Engineer: The target is aryl-sulfate sulfotransferase from an unclassified Hyphomicrobium, possibly a single domain of it, and the binder is an antibody Fv.

Target sequence: MAKSAVTRPIKRSFSIGGHRTSISLEADFWSALKEVAARERLPLAKLVATIDQSRGEAGLSSAVRIWLLKYFQDRAPNSKA

Starting design: VH: QVQLKESGPGLVAPSQSLSITCTVSGFSLTDPEDNWVRQPPGKGLEWLGMIDSDGKTGYNSALKSRLSISKDNSKSQVFLKMNSLHTDDTARYYCARTGSGSLAYWGQGTTLTVSS VL: DIQMTQSPASLSASVGETVTITCRASGNIYKRLAWYQQKQGKSPQLLVYYAVLLADGVPSRFSGSGSGTQYSLKINSLQPEDFGSYYCQHYDNPPYTFGGGTKLEIK

Modelled complex:
């Protein structure tokens, strides 16, 4: 069942700009975030920092999920099609 | 901690070939890419080419017929060869290595003068 | 091939001023953009990578921004050591072209 793949968020903490920051993401989002960090040659914490800088009023966990969605949408074959 | 140093001939006549060696010391934690960049006197930076950890190369499109980049991992050396030199090739030549993101480590550069 | 159009080519400013340098890419580079500083007679030094991330040791008065084809480097409260030349470079797919450079001079 594809629905059984929905997992509980996993909390992890990071040091960003000298501050401790925590985010909670489901396992698939953690895997996606790590994949993007590897593709872009970024430490995971640095990638989260780039998202944190641009999130506006959104919570960081939500901003990371949306950012990941847009990242893969922009790079999908026939994006905008 | 990564250090790069270029060595080359200094002065070369037109129509001859250039060979420059980049010697890399220090430890790279990721699959590094080594790049060559030149800068004519008083002008900007011009990317020449690169070689990745698998030995795949890429070259500046305008210069590719004259360029060759290779390496010898056992000696931690990267080589730039450029054929059919003319006076416009006078420049400082740098090697640079990727770190996080782009070119984090640069050599001091070596000057090539192409003159009769 | 992606061309990088950097502006302005030269800029005069006083210590304490804020300046902005821009680069436009001829196609989407997906934030794979770096900024370098080069002081007279020295090798380039990486300032910013991934459009927005400061390299280690770079003062917080430097900031990068942008996405897609439009990118900027901002220097707040200029210091005497900030004068020199600045270059953008994309690193999406080879060739990894540089912008034409910006010479930042003291007014």

Where is the site?

Analyst: On a mostly helical surface, around a loop holding target Arg41, Leu42 and Pro43. Heavy-chain Glu33 forms a salt bridge with target Arg41, and light-chain Arg32 with target Glu40, while CDR-L2 covers target Leu42 and Thr50. Each chain is numbered sequentially, without an antibody scheme. All structures and effects on binding here are computed rather than measured.

Engineer: Call the best design so far the template. What does light-chain Y30G+V52I do to it?

Analyst: It is predicted to weaken binding. Tyr30 in CDR-L1 rests against target Asp74 and Arg75, and Val52 in CDR-L2 against target Thr50. Glycine removes the ring, but the variant has no reliable pose, and neither edit can be singled out.

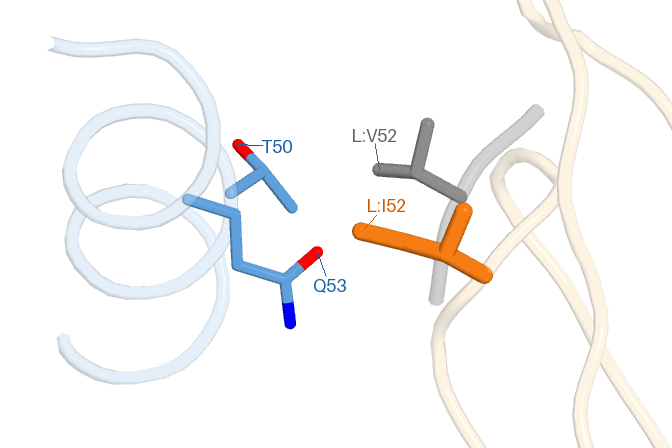
Light-chain V52I near target Thr50 and Gln53, with the old side chain gray, the new one orange and target residues blue. The close-ups each come from a single predicted structure, whose polar contacts are dashed; the text goes by what most predictions agree on, which may be fewer bonds.

Engineer: What about light-chain Y49P+L53Y?

Analyst: The calculation disfavors it. Framework Tyr49 and CDR-L2 Leu53 both touch target Leu42, with Leu53 also reaching target Lys46 and Thr50. Proline may distort the backbone, or tyrosine may crowd the patch, but the new arrangement is uncertain.

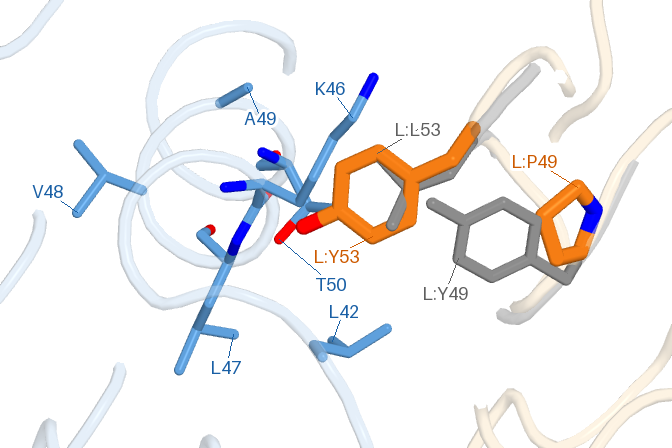
Light-chain Y49P+L53Y laid onto the template's pose, near target Leu42, Lys46 and Thr50.

Engineer: And heavy-chain S100E, in CDR-H3?

Analyst: The predicted effect is positive, and this becomes the template. Serine only grazes target Arg41 and Pro43. Glutamate lies against target Pro43 and Lys46 and makes a salt bridge to the lysine, which also gains a hydrogen bond from light-chain Tyr49. Added reach and complementary charge probably both help.

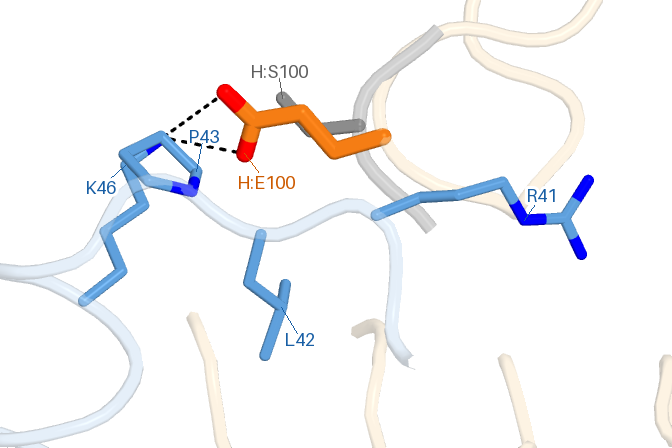
Heavy-chain S100E beside target Arg41, Pro43 and Lys46.

Engineer: How does light-chain Y49F compare?

Analyst: It is inferior by the score. Phenylalanine touches target Leu42 and Lys46, but lacks the hydroxyl that hydrogen-bonds to the lysine. That suggests this framework position contributes through its polar tip, which packing alone cannot replace.

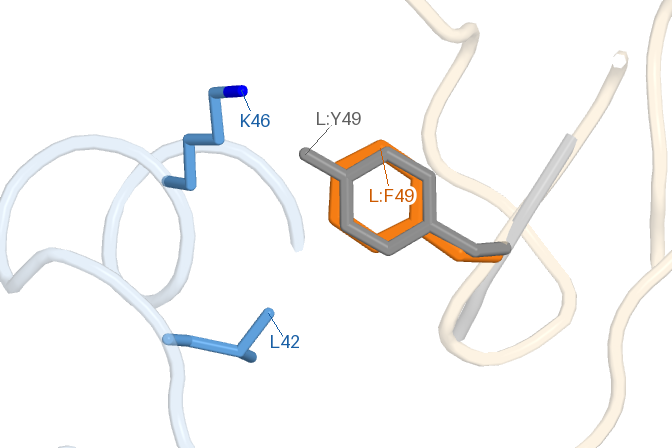
Light-chain Y49F beside target Leu42 and Lys46.

Engineer: What happens with light-chain Y50I+L53P?

Analyst: Binding is predicted to weaken greatly. Both CDR-L2 residues cover target Leu42 and Thr50 in the template, and Tyr50 also meets target Glu40. The variant cannot be placed with confidence; losing the ring or constraining the loop with proline could each be responsible.

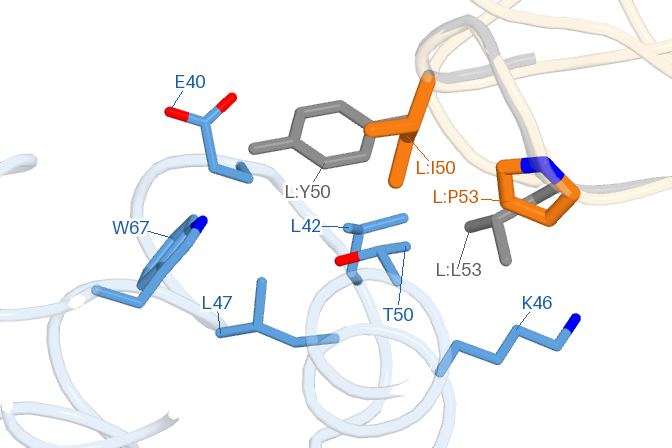
Light-chain Y50I+L53P laid onto the template's pose, near target Glu40, Leu42 and Thr50.

Engineer: And heavy-chain E100D + light-chain Y91D?

Analyst: The predicted effect is negative. The shorter Asp100 keeps the salt bridge to target Lys46 but stops packing against it. In CDR-L3, Asp91 gains a backbone hydrogen bond with target Arg41, which tyrosine hardly reaches. Meanwhile, light-chain Arg32 trades its salt bridge with target Glu40 for a backbone hydrogen bond, and sits near target Arg41 instead of Arg75. The losses seem to outweigh the gains.

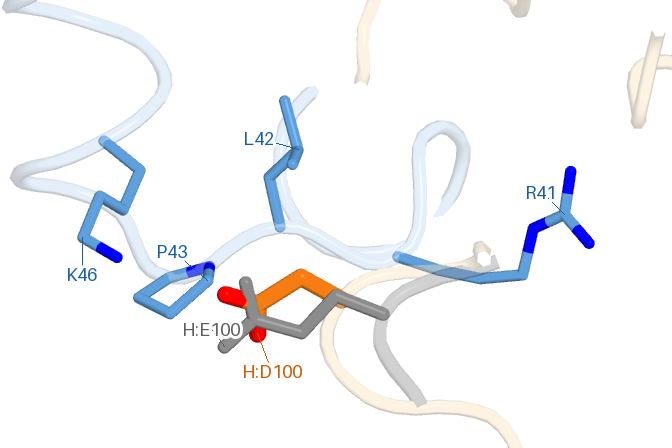
Heavy-chain E100D beside target Pro43 and Lys46.

Engineer: What of light-chain Y50N+Y91R?

Analyst: It is strongly disfavored by the calculation, and no dependable pose emerges. The ring covering target Glu40, Leu42 and Thr50 is gone, and the new arginine might put positive charge near target Arg41.

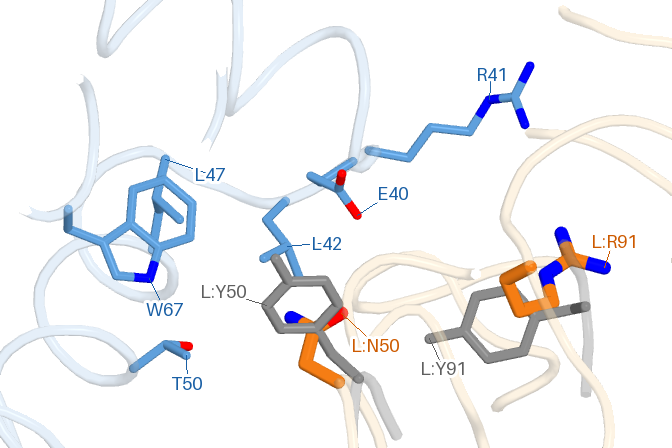
Light-chain Y50N+Y91R near target Glu40, Arg41, Leu42 and Thr50.

Engineer: And light-chain Y50N alone?

Analyst: That is far inferior by the score too, again without a trustworthy pose. So this edit is enough for a large predicted loss. Small, polar asparagine probably cannot cover target Leu42 and its neighbors as tyrosine does.

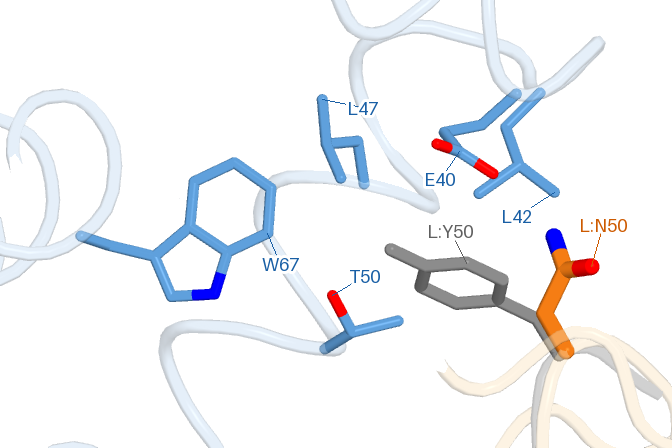
Light-chain Y50N laid onto the template's pose, near target Glu40, Leu42 and Thr50.

Engineer: How does heavy-chain E33K + light-chain Y50V fare?

Analyst: The predicted effect is strongly negative. Lysine reverses the CDR-H1 charge that pairs with target Arg41, and valine removes the ring over target Leu42. Either could hurt, and the modelled complex is too uncertain to show new contacts.

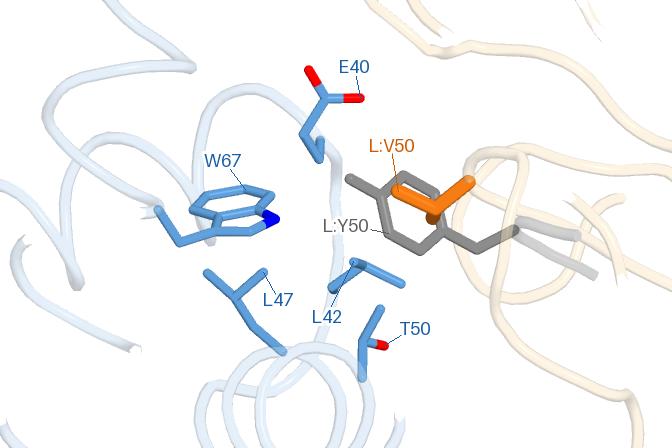
Light-chain Y50V near target Glu40, Leu42 and Thr50.

Engineer: What about heavy-chain G101R + light-chain V52N?

Analyst: It is predicted to strengthen binding greatly, and both edits enter the template. In CDR-H3, Arg101 lies against target Arg41 despite their like charges, where glycine scarcely touches. Val52 only packs against target Thr50 and Gln53, whereas asparagine's amide hydrogen-bonds to the threonine's side chain and backbone. Light-chain Asn28 and Lys31 gain hydrogen bonds to target Asp74 and Thr50, respectively. This polar network plausibly helps, though the credit belongs to the pair.

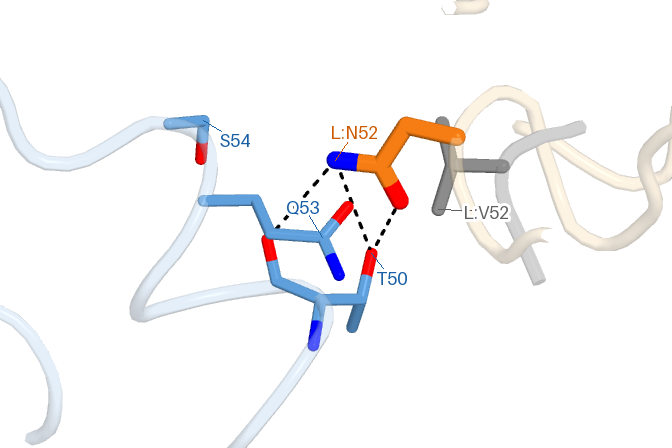
Light-chain V52N beside target Thr50, Gln53 and Ser54.

Engineer: And heavy-chain E100Y + light-chain N52V?

Analyst: The calculation disfavors this design. Tyrosine touches target Pro43 and Lys46 but cannot form the salt bridge, and valine touches target Thr50 without hydrogen bonding. The bonds from light-chain Asn28 and Lys31 also disappear. Packing seems a poor substitute for these polar partners.

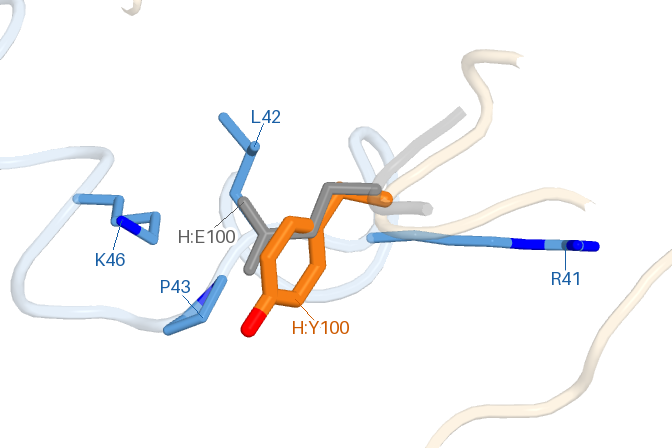
Heavy-chain E100Y beside target Pro43 and Lys46.

Engineer: What does light-chain Y50W do?

Analyst: It is far inferior by the score. Tryptophan keeps tyrosine's partners, adds target Leu47 and Trp67, and hydrogen-bonds to target Glu40. However, light-chain Asn52 loses some of its hold on target Thr50, and light-chain Leu53 leaves target Ala49. The larger ring may displace its neighbors, but the contacts do not fully explain so large a drop.

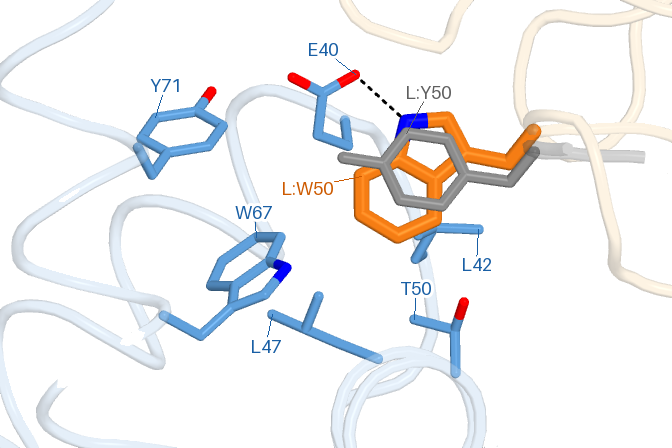
Light-chain Y50W among target Glu40, Leu42, Leu47, Thr50 and Trp67.

Engineer: And heavy-chain D31S + light-chain Y50L?

Analyst: That is predicted to weaken binding sharply. The pose shifts, and Ser31 in CDR-H1 makes a backbone hydrogen bond with target Arg41, which aspartate only brushes. Leu50 meets target Glu40 and Trp67 but abandons Leu42 and Thr50, and light-chain hydrogen bonds to target Asp74 and Thr50 are lost. Hydrophobicity alone apparently does not reproduce tyrosine's fit.

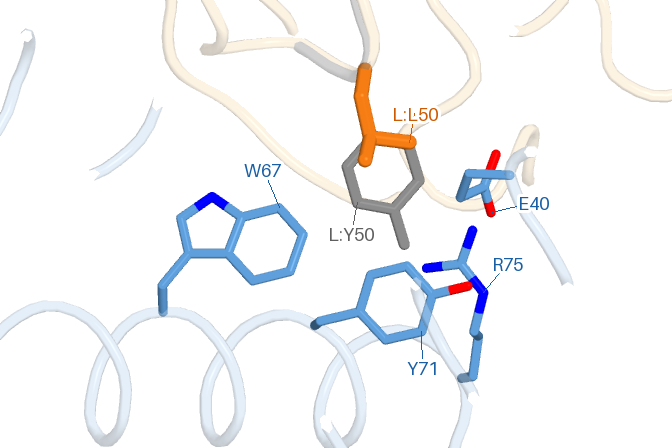
Light-chain Y50L near target Glu40 and Trp67, with the old binder laid onto the new pose.

Engineer: How about heavy-chain E33K + light-chain L53Q?

Analyst: The calculation strongly disfavors it. Lysine removes the acidic partner of target Arg41, while glutamine puts a polar group where leucine covers target Leu42, Ala49 and Thr50. Charge repulsion is a reasonable suspect, but the pose is unresolved and neither edit is isolated.

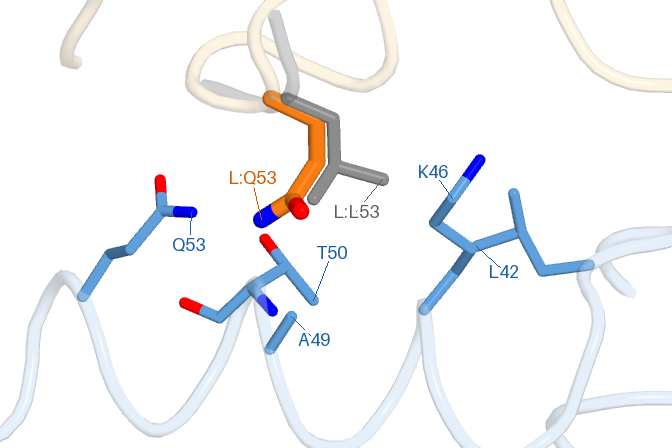
Light-chain L53Q laid onto the template's pose, near target Leu42, Ala49 and Thr50.

Engineer: What happens with light-chain K31L+R32H, in CDR-L1?

Analyst: It is superior by the score and becomes the template. Leu31 gives up lysine's hydrogen bond to target Thr50 and just skims target Trp67. His32 hydrogen-bonds to target Glu40, whose salt bridge passes from light-chain Arg32 to heavy-chain Arg101. Histidine is mostly neutral, so it may relieve the old arginine's repulsion with target Arg75, though the edits' separate effects are unknown.

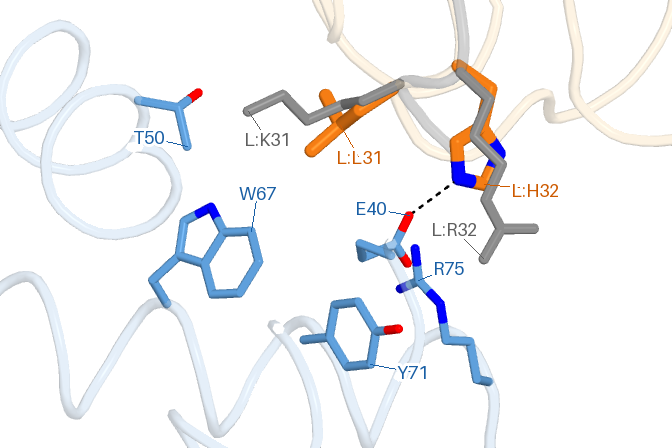
Light-chain K31L+R32H near target Glu40, Thr50, Trp67 and Arg75.

Engineer: And heavy-chain R101T + light-chain Y49L?

Analyst: Here the predicted effect is negative. Threonine still touches target Arg41 but loses the salt bridge to target Glu40. Leucine cannot hydrogen-bond to target Lys46 and hardly reaches target Leu42. Each edit removes a polar contact, so both may contribute.

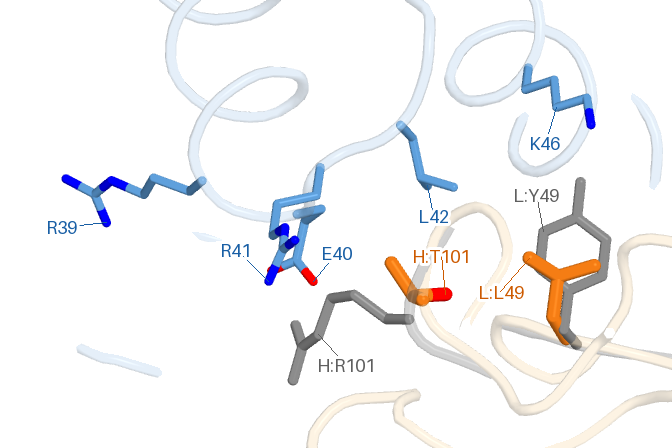
Heavy-chain R101T + light-chain Y49L near target Glu40, Arg41, Leu42 and Lys46.

Engineer: What about heavy-chain R101E + light-chain Y50I?

Analyst: Binding is predicted to weaken greatly, with no credible placement of the antibody. An acid replaces the partner of target Glu40, probably inviting repulsion, and the ring over target Leu42 is lost again. That loss might suffice by itself.

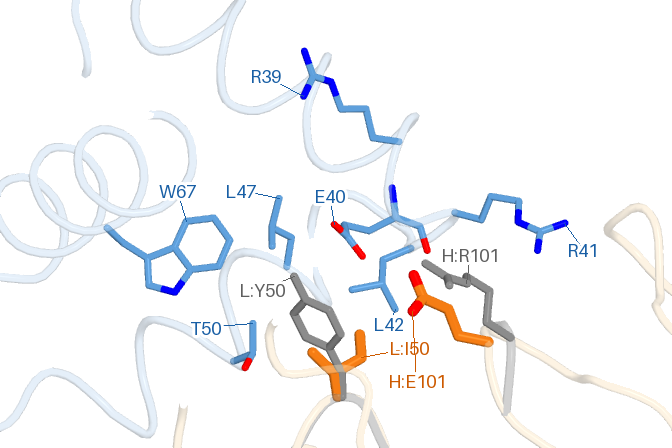
Heavy-chain R101E + light-chain Y50I laid onto the template's pose, near target Glu40, Arg41 and Leu42.

Engineer: And light-chain Y30H?

Analyst: The predicted effect is roughly neutral, so the template keeps tyrosine. Histidine stays against target Arg75 while losing target Asp74, which suggests that a smaller ring is adequate here.

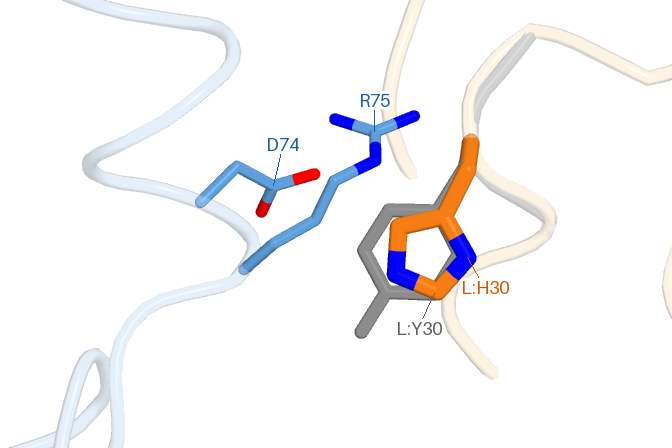
Light-chain Y30H beside target Asp74 and Arg75.

Engineer: Which design is best overall?

Analyst: The one carrying heavy-chain S100E+G101R and light-chain K31L+R32H+V52N. It is far superior to the start by the score, and its interface is predicted with confidence.

Final design: VH: QVQLKESGPGLVAPSQSLSITCTVSGFSLTDPEDNWVRQPPGKGLEWLGMIDSDGKTGYNSALKSRLSISKDNSKSQVFLKMNSLHTDDTARYYCARTGERSLAYWGQGTTLTVSS VL: DIQMTQSPASLSASVGETVTITCRASGNIYLHLAWYQQKQGKSPQLLVYYANLLADGVPSRFSGSGSGTQYSLKINSLQPEDFGSYYCQHYDNPPYTFGGGTKLEIK

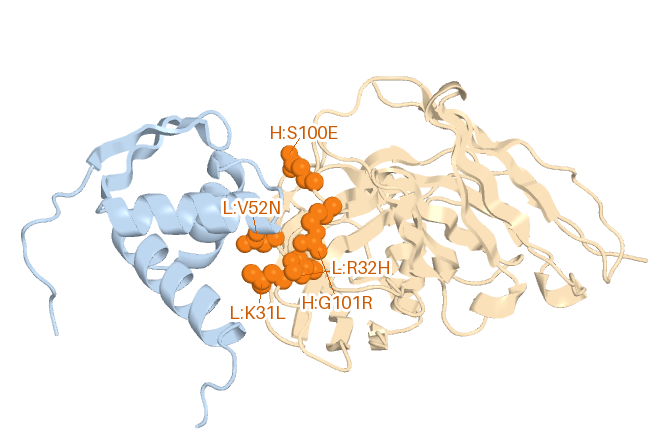
The whole final complex, with the target pale blue, the binder pale orange and side chains that differ from the start as orange spheres.

Engineer: So what does this target want from a binder?

Analyst: Most clearly, the predictions favor tyrosine at light-chain position 50, over target Glu40, Leu42 and Thr50. Every design replacing it falls far behind, even when tryptophan adds contacts.

Around that ring, they favor complementary heavy-chain charges: Glu100 for target Lys46, Arg101 for target Glu40, and Glu33 for target Arg41. They also favor hydrogen bonds from light-chain Tyr49, Asn52, His32 and Asn28 to target Lys46, Thr50, Glu40 and Asp74, respectively. Light-chain Leu53 covers target Ala49 and Thr50, and either tyrosine or histidine serves at light-chain position 30. Among these surrounding residues, single edits show a predicted benefit for heavy-chain Glu100 and light-chain Tyr49; the rest lean on paired edits or modelled contacts.

The predictions argue against reversing those charges, trading polar partners for packing alone, or putting proline in or beside CDR-L2. Positive charge near target Arg75 is probably also best avoided.